The starting design is a 70-residue minibinder with two helices joined by a glycine- and aspartate-rich stretch, and it has no well-defined position on its target, a DUF1499 domain-containing protein from Methylobacter sp. All structures and binding effects described here are inferred by computation, not measured.

Target sequence: MTILSGESQAGDNPGLLPTCPDTPNCVSSQAPDSSHFVAPFRLKVPSSQGWESFMRILASQPGTKISRFSANALHAEAVSRVFRFVDDIDAVLDEAAGVIHIRSASRLGYSDFGVNRKRVEQLRLQLQQQHIIV

Starting binder sequence: QLSRKEQREEFKKRFEEFKEEAKYEYDELKRRKARGGGDDDDDDDEELEEIESEMKKYSEMYDKLMREEQ

Modelled complex:
Amino acid sequence: MTILSGESQAGDNPGLLPTCPDTPNCVSSQAPDSSHFVAPFRLKVPSSQGWESFMRILASQPGTKISRFSANALHAEAVSRVFRFVDDIDAVLDEAAGVIHIRSASRLGYSDFGVNRKRVEQLRLQLQQQHIIV
Amino acid sequence: QLSRKEQREEFKKRFEEFKEEAKYEYDELKRRKARGGGDDDDDDDEELEEIESEMKKYSEMYDKLMREEQ
């Protein structure tokens, strides 16, 4: 199944993720401050292969659906089973640097008690286990 | 964009609204499992674990929020 087809409107500002609000319920690999910062995923495979593998792994996560994607950007939503809280996940591929930048943010609440950072680090582990990233 | 206070209030409202539904669903699954349910006990166990995990996570978030308001 190819999930790279169809999306052509991504990239008004290619390579940029939405900024984190000042609440402690957002992490981003492009955040300038340590409280929101999370390391990007550094690819060790060709960028298009890494991007496709990343999207497949992300879409396999519980309650997670990619709603928009292109060759170098995506938006996904993770919805909890019972309480139906929604976390937004955005990612962009930086081909020149060989990295995938990621943002994970809760829509509601003040503190996420580390949920968004944990999501990113669990994805990191899975990507490492499949030899996609360093 | 909701302010920090507004985001906290909406979280509290959502949690209070759904916690009784979560408890009801949990109890229904336990009753179904106790009846010797049928053909797939593994799915029921997984669903119970998901509900327990969500209830634990969001109850801890709620409790911390309420302490900070004290």

Each mutant is made from the baseline, the best design so far, and compared with it. Mutations are always in the binder.

The first mutant, p.Glu10Asp, shortens an acidic side chain in helix 1 that has no assignable partner. Predicted binding is essentially unchanged. The binder remains unplaced, and the baseline stands.

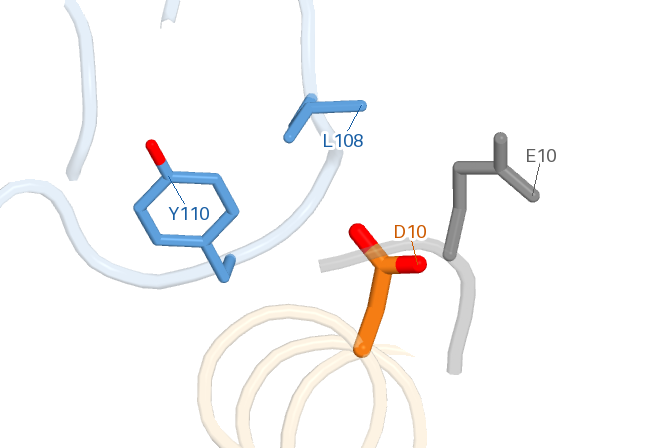
The p.Glu10Asp site with target Leu108 and Tyr110; close-ups show the old side chain in gray, the new in orange and target residues in blue. Here and below, any dashes link polar atoms that lie close in one sampled model; the discussion ignores those that don't recur across predictions.

Next, p.Gln7His/p.Glu54Leu changes one polar residue in each helix, neither with established contacts. The pair is predicted to impair binding. With no reliable pose before or after, contacts cannot say why.

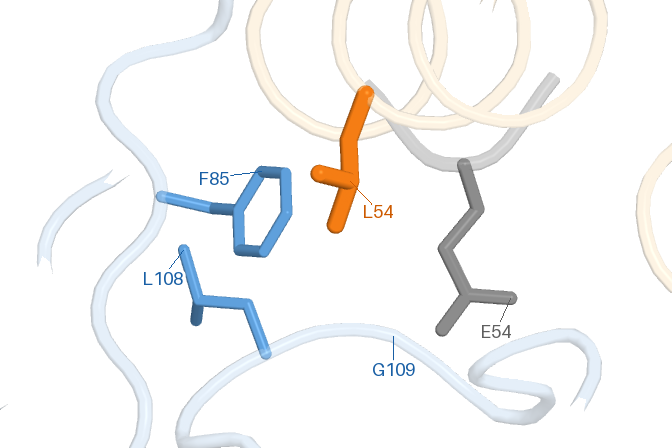
The p.Glu54Leu site with target Phe85, Leu108 and Gly109, the old binder laid onto the new pose.

In helix 2, p.Met61Glu/p.Lys64Gln adds an acid and removes a base, again at positions without known partners. The prediction stays about level, and the binder's placement is still uncertain.

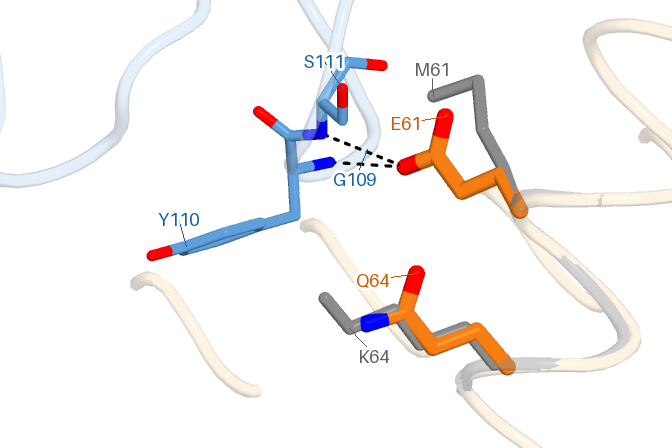
The p.Met61Glu/p.Lys64Gln sites with target Gly109, Tyr110 and Ser111, the old binder laid onto the new pose.

With p.Lys57Phe/p.Tyr58Phe, two neighbors that lack defined contacts both become phenylalanine. This makes little difference to predicted binding, and the more hydrophobic patch does not settle the pose.

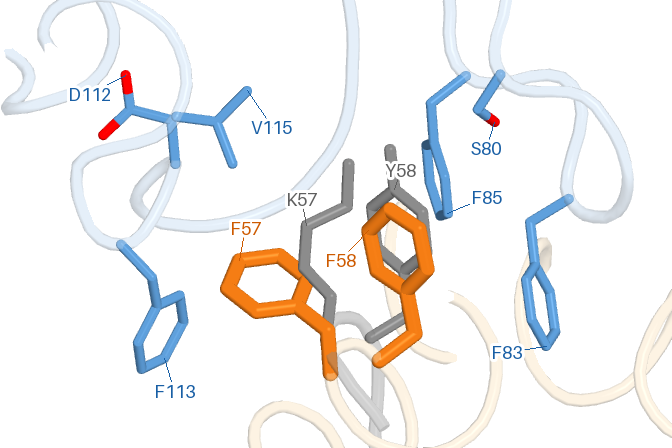
The p.Lys57Phe/p.Tyr58Phe sites with target Ser80, Phe83, Phe85, Asp112, Phe113 and Val115.

The mutant p.Glu21Trp/p.Glu54Leu trades two glutamates, neither with an assignable partner, for hydrophobic residues. It comes out behind in the prediction and has no dependable pose. Both mutants carrying Leu54 lose ground, which casts suspicion on it, although it is never tried alone.

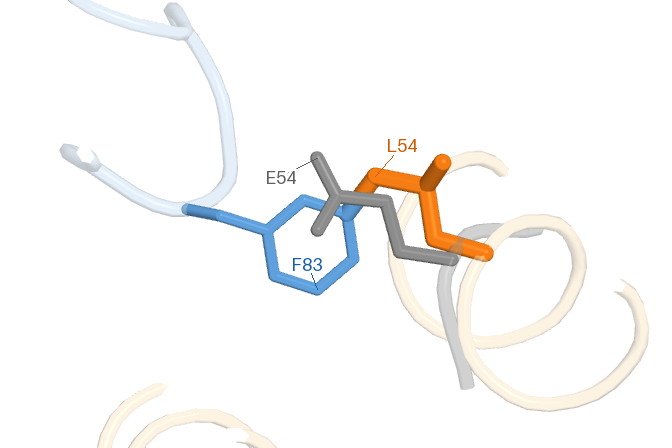
The p.Glu54Leu site with target Phe83, the old binder laid onto the new pose.

In p.Gln7Lys/p.Lys64Gln, helix 1 gains a positive charge and helix 2 loses one, at positions with no established contacts. The modelled interface improves, and this becomes the baseline. The binder now has a defined pose, with Lys7 making a backbone-to-backbone hydrogen bond to target Gly109 and Gln64 resting against target Phe113. Gln64 brought no gain alongside Glu61, but neither mutation is isolated, and a backbone bond does not explain a preference for lysine.

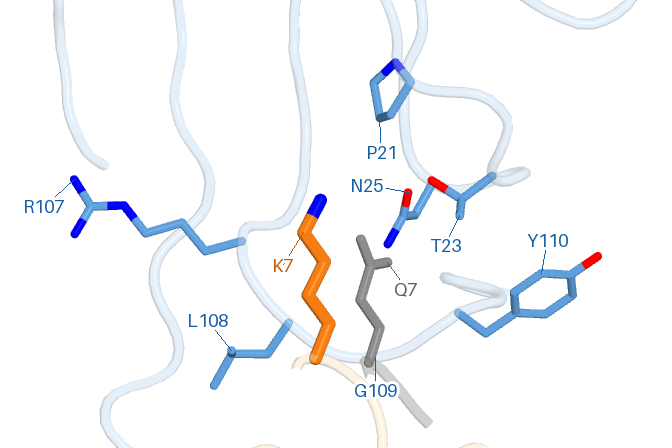
The p.Gln7Lys site with target Pro21, Thr23, Asn25, Arg107, Leu108, Gly109 and Tyr110.

The mutant p.Ala22Leu/p.Glu50Leu replaces a helix 1 alanine that touches target Val82 and Phe83, and a helix 2 glutamate that forms a salt bridge with target Arg81. It is predicted to bind far more weakly, and the defined pose is gone. Crowding at position 22, loss of the charge pair, or both could be responsible.

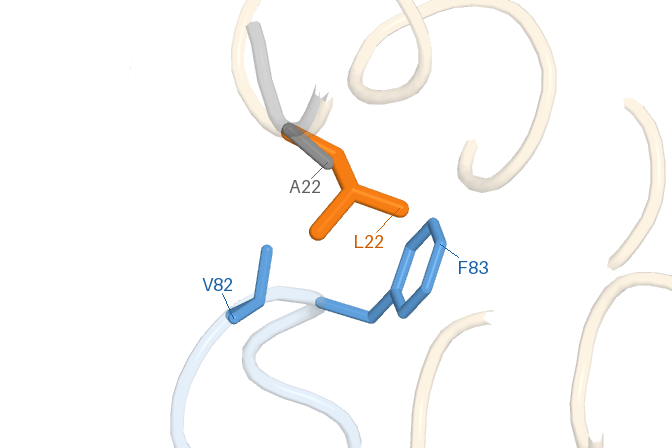
The p.Ala22Leu site with target Val82 and Phe83.

On its own, p.Ala22Val makes a smaller enlargement of the same alanine beside target Val82 and Phe83. The modelled interface deteriorates. Valine keeps both contacts, but binder Arg4 leaves target Tyr110, and binder Glu25 loses its salt bridge to target Arg81. Probably there is little room here, so extra bulk nudges the helix; valine is also a poorer helix former than alanine.

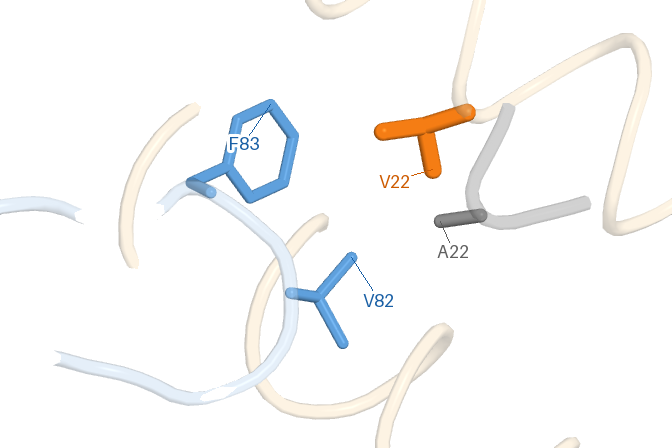
The p.Ala22Val site with target Val82 and Phe83.

The mutation p.Met61Thr shortens a helix 2 side chain lying against target Asp112 and Phe113. It is predicted to impair binding severely, leaving no reliable pose. In this arrangement, methionine's long, flexible chain may cover the target loop in a way that short, branched threonine cannot.

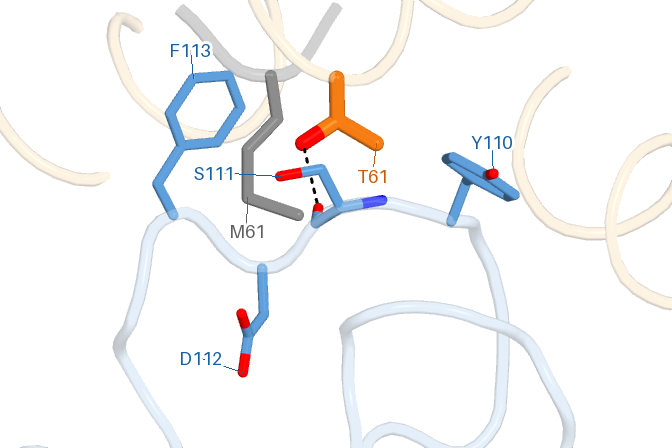
The p.Met61Thr site with target Tyr110, Ser111, Asp112 and Phe113.

Next is p.Arg14Val/p.Ala22Ile, in helix 1. Arg14 hydrogen-bonds to the backbone of target Arg84 and lies against target Phe85, while Ala22 meets target Val82 and Phe83. The mutant falls behind in the prediction, and its placement becomes uncertain. Valine's side chain cannot supply that hydrogen bond, and isoleucine is another enlargement at position 22, so either may be the cause.

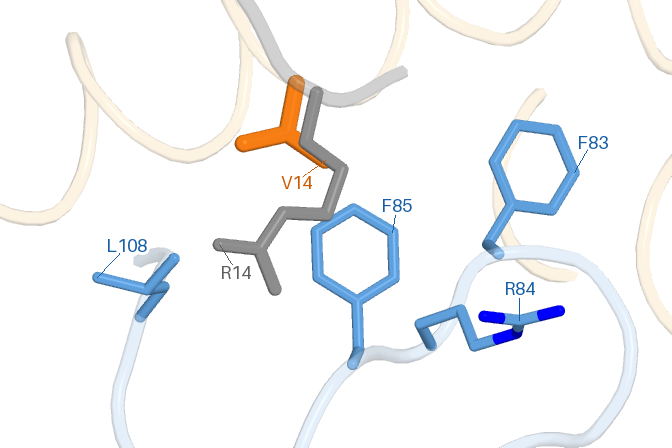
The p.Arg14Val site with target Phe83, Arg84, Phe85 and Leu108.

With p.Phe18Lys, a helix 1 ring that contacts target Phe83 gives way to a flexible, charged chain. This mutant is predicted to bind more tightly and becomes the baseline. Lys18 still touches target Phe83, while binder Ala22 loses target Val82 and binder Met61 loses target Phe113. Lysine can lay its methylene groups along a ring and leave its charge in water, but the contacts alone do not account for the gain.

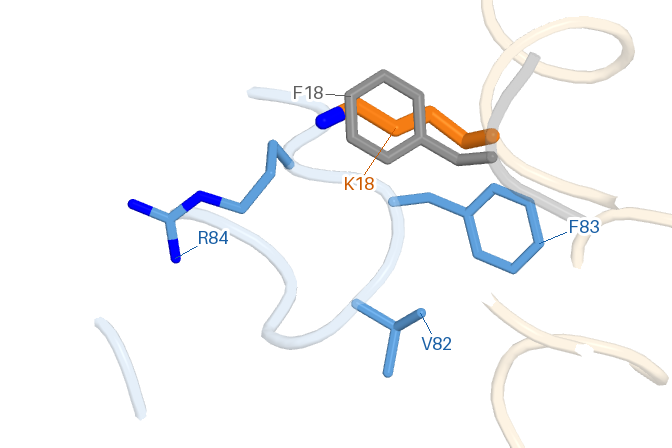
The p.Phe18Lys site with target Val82, Phe83 and Arg84.

The single mutation p.Tyr58Phe removes the hydroxyl from a helix 2 ring nestled against target Ser80, Phe83 and Phe85. The modelled interface deteriorates sharply, and the binder can no longer be placed. The hydroxyl may help orient the ring, although this baseline shows no hydrogen bond from it. Its removal had no evident cost earlier, alongside Phe57, when there was no defined pose to lose.

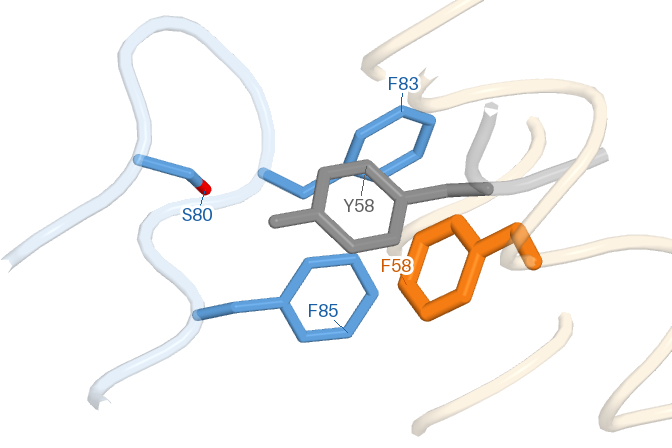
The p.Tyr58Phe site with target Ser80, Phe83 and Phe85.

The combination p.Tyr58Phe/p.Met61Thr alters both that ring and the methionine now touching target Asp112. It comes out far behind in the prediction, in a shifted pose. Phe58 leaves target Ser80, keeps Phe83 and Phe85, and reaches Phe113 and Val115, while Thr61 meets target Phe113. Binder Phe11 gains target Tyr110, Ser111 and Phe113, but helix 1 loses the Arg4 contact with target Thr23, the Lys7 bond to target Gly109 and the Glu10 contact with target Leu108. The new packing seems a poor substitute for the original alignment.

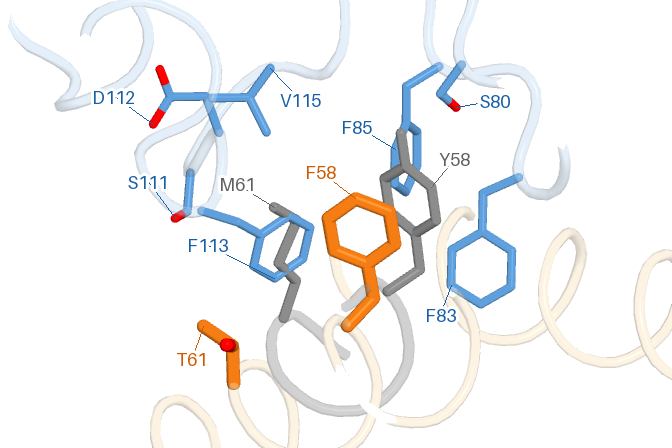
The p.Tyr58Phe/p.Met61Thr sites with target Ser80, Phe83, Phe85, Ser111, Asp112, Phe113 and Val115.

In p.Lys18Met/p.Tyr58Ala, two residues touching target Phe83 change, the tyrosine also contacting target Ser80 and Phe85. The pair is predicted to impair binding greatly, and no clear pose survives. Removing the ring probably leaves a gap, though the effect of Met18 cannot be separated.

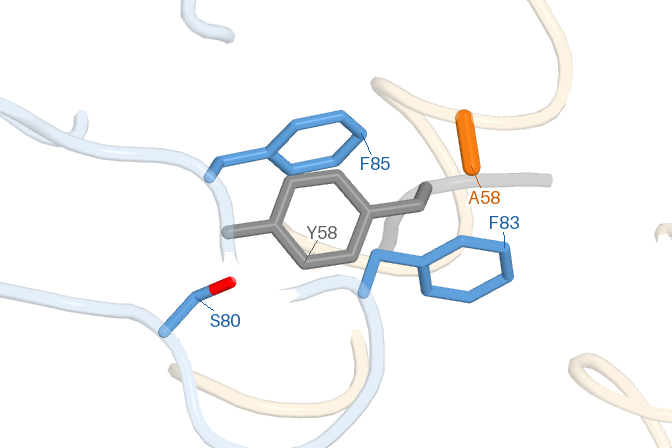
The p.Tyr58Ala site with target Ser80, Phe83 and Phe85.

The mutant p.Phe11Trp/p.Lys57Met enlarges a helix 1 ring set against target Phe85, Leu108 and Gly109, and replaces a helix 2 lysine touching target Val115. Binding is predicted to be weaker. Trp11 keeps target Gly109 but trades Phe85 and Leu108 for Tyr110, Ser111 and Phe113, hydrogen-bonding to the Ser111 backbone. Binder Met61 regains target Phe113, while Met57 holds no lasting contact. The larger ring may not fit the original niche, or the lost Val115 contact may be what matters.

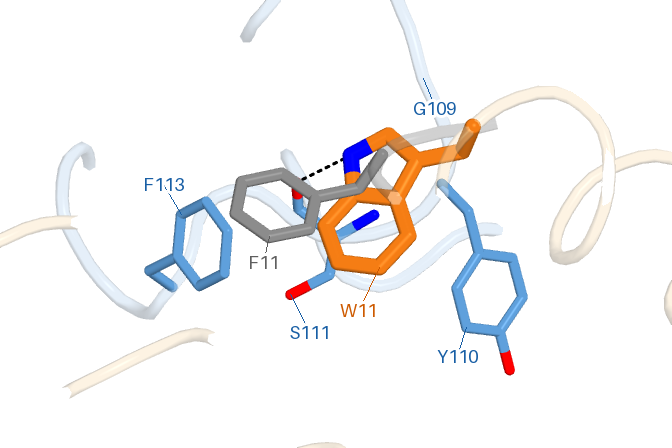
The p.Phe11Trp site with target Gly109, Tyr110, Ser111 and Phe113, the old binder laid onto the new pose.

In helix 2, p.Glu47Ala/p.Lys57Ile removes a glutamate salt-bridged to target Arg81 and replaces the lysine beside target Val115. The modelled interface improves greatly, making this the baseline. Ala47 only grazes target Arg81, whereas Ile57 meets both target Phe113 and Val115. Binder Ala22 regains target Val82 as binder Glu54 loses its packing there, and binder Met61 recovers target Phe113. Compact, branched isoleucine plausibly suits this hydrophobic patch, and other glutamates remain near target Arg81. Still, neither mutation is isolated, and the mutants with Phe57 or Met57 did not gain, so hydrophobicity alone may not suffice.

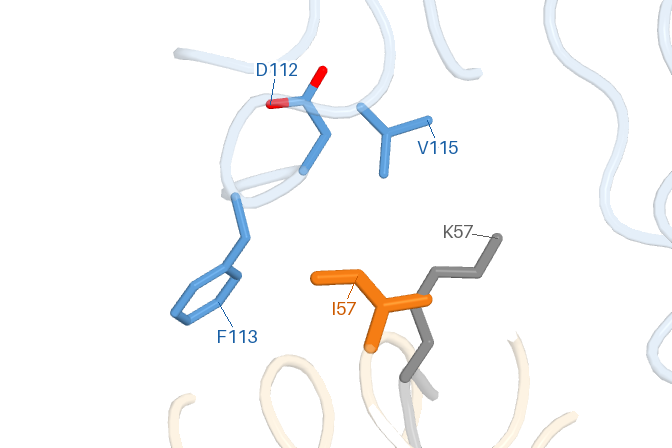
The p.Lys57Ile site with target Asp112, Phe113 and Val115.

The mutation p.Lys56Thr changes a helix 2 residue with no persistent target contact. Predicted binding hardly moves, and the baseline stays. Threonine also finds no partner, consistent with a position outside the interface.

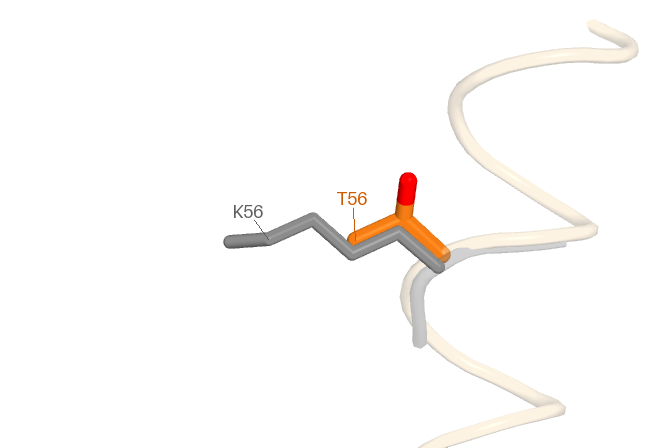
The p.Lys56Thr site, with no target residue close enough to be drawn.

The pair p.Tyr58Phe/p.Met61Thr returns on the current baseline. Here Tyr58 hydrogen-bonds to target Ser80 besides packing against Ser80, Phe83 and Phe85, and Met61 touches target Asp112 and Phe113. The mutant is predicted to bind more weakly, by a smaller margin than before. Phe58 keeps the packing without the hydrogen bond. Thr61 keeps target Phe113, loses Asp112 and bonds to the Ser111 backbone, while binder Gln64 loses target Phe113. The new bond apparently does not repay those losses.

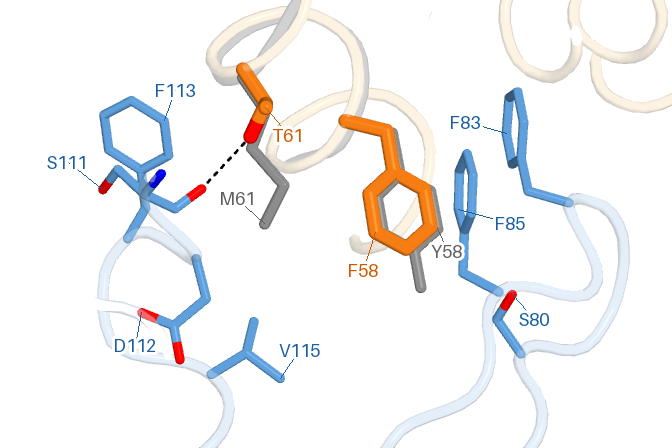
The p.Tyr58Phe/p.Met61Thr sites with target Ser80, Phe83, Phe85, Ser111, Asp112, Phe113 and Val115.

With p.Asp63Asn, a helix 2 residue that has no regular target partner loses its charge. The prediction is about even, so the baseline is retained. Asparagine likewise stays clear of the target, which likely explains the indifference.

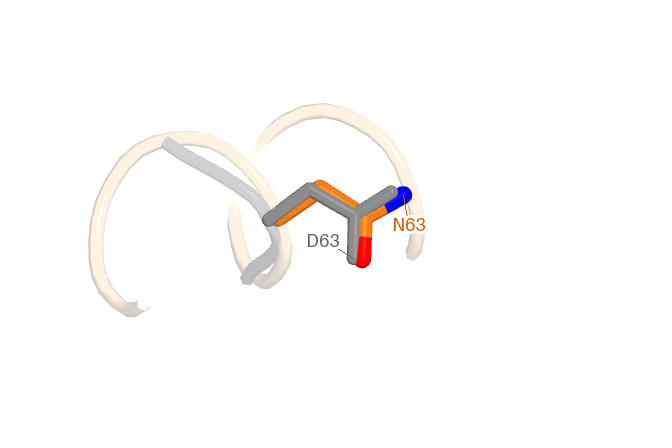
The p.Asp63Asn site, with no target residue close enough to be drawn.

The best design overall is p.Gln7Lys/p.Phe18Lys/p.Glu47Ala/p.Lys57Ile/p.Lys64Gln. It is predicted to bind far more tightly than the starting design, with a confidently modelled interface.

Final binder sequence: QLSRKEKREEFKKRFEEKKEEAKYEYDELKRRKARGGGDDDDDDDEALEEIESEMKIYSEMYDQLMREEQ

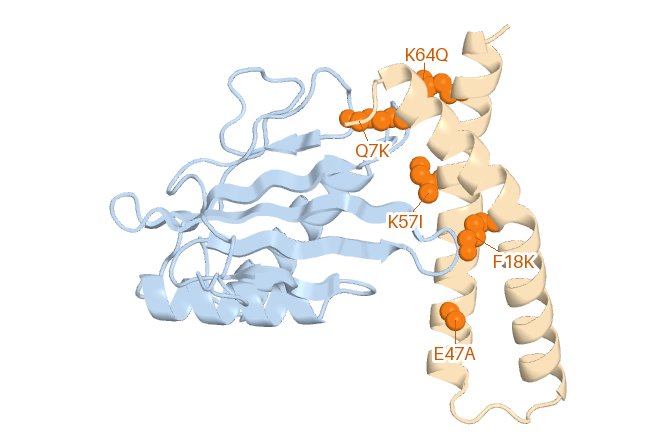
The whole final complex, with the target in pale blue, the binder in pale orange and side chains that differ from the start as orange spheres.

The predictions favor a binder that covers two neighboring target segments, Ser80 to Phe85 and Leu108 to Val115. On the first, they favor tyrosine at binder position 58, supplying both a ring and a hydroxyl, small alanine at 22, and lysine over phenylalanine at 18. Binder Phe15 and Met55 add packing against target Phe83, though neither is varied. The polar contacts come from binder Arg14 and Glu54, which bond to this segment's backbone, and Glu25, which pairs with target Arg81 while Glu50 lies against it.

On the second segment, the favored design sets Ile57, Glu60, Met61 and Gln64 around target Phe113, with Ile57 also reaching Val115. Binder Phe11 spans both segments, Lys7 bonds to the backbone of target Gly109, and Arg4 adds a salt bridge to target Asp22 nearby. Support for the residues at 7, 11, 14, 47, 50, 54, 57 and 64 comes only from paired mutations.

The predictions argue against enlarging binder Ala22, removing the hydroxyl or ring of Tyr58, and shortening Met61 to threonine. Less directly, they disfavor leucine in place of Glu50 or Glu54, valine at 14 and tryptophan at 11. Binder positions 56 and 63 tolerate the polar replacements tried.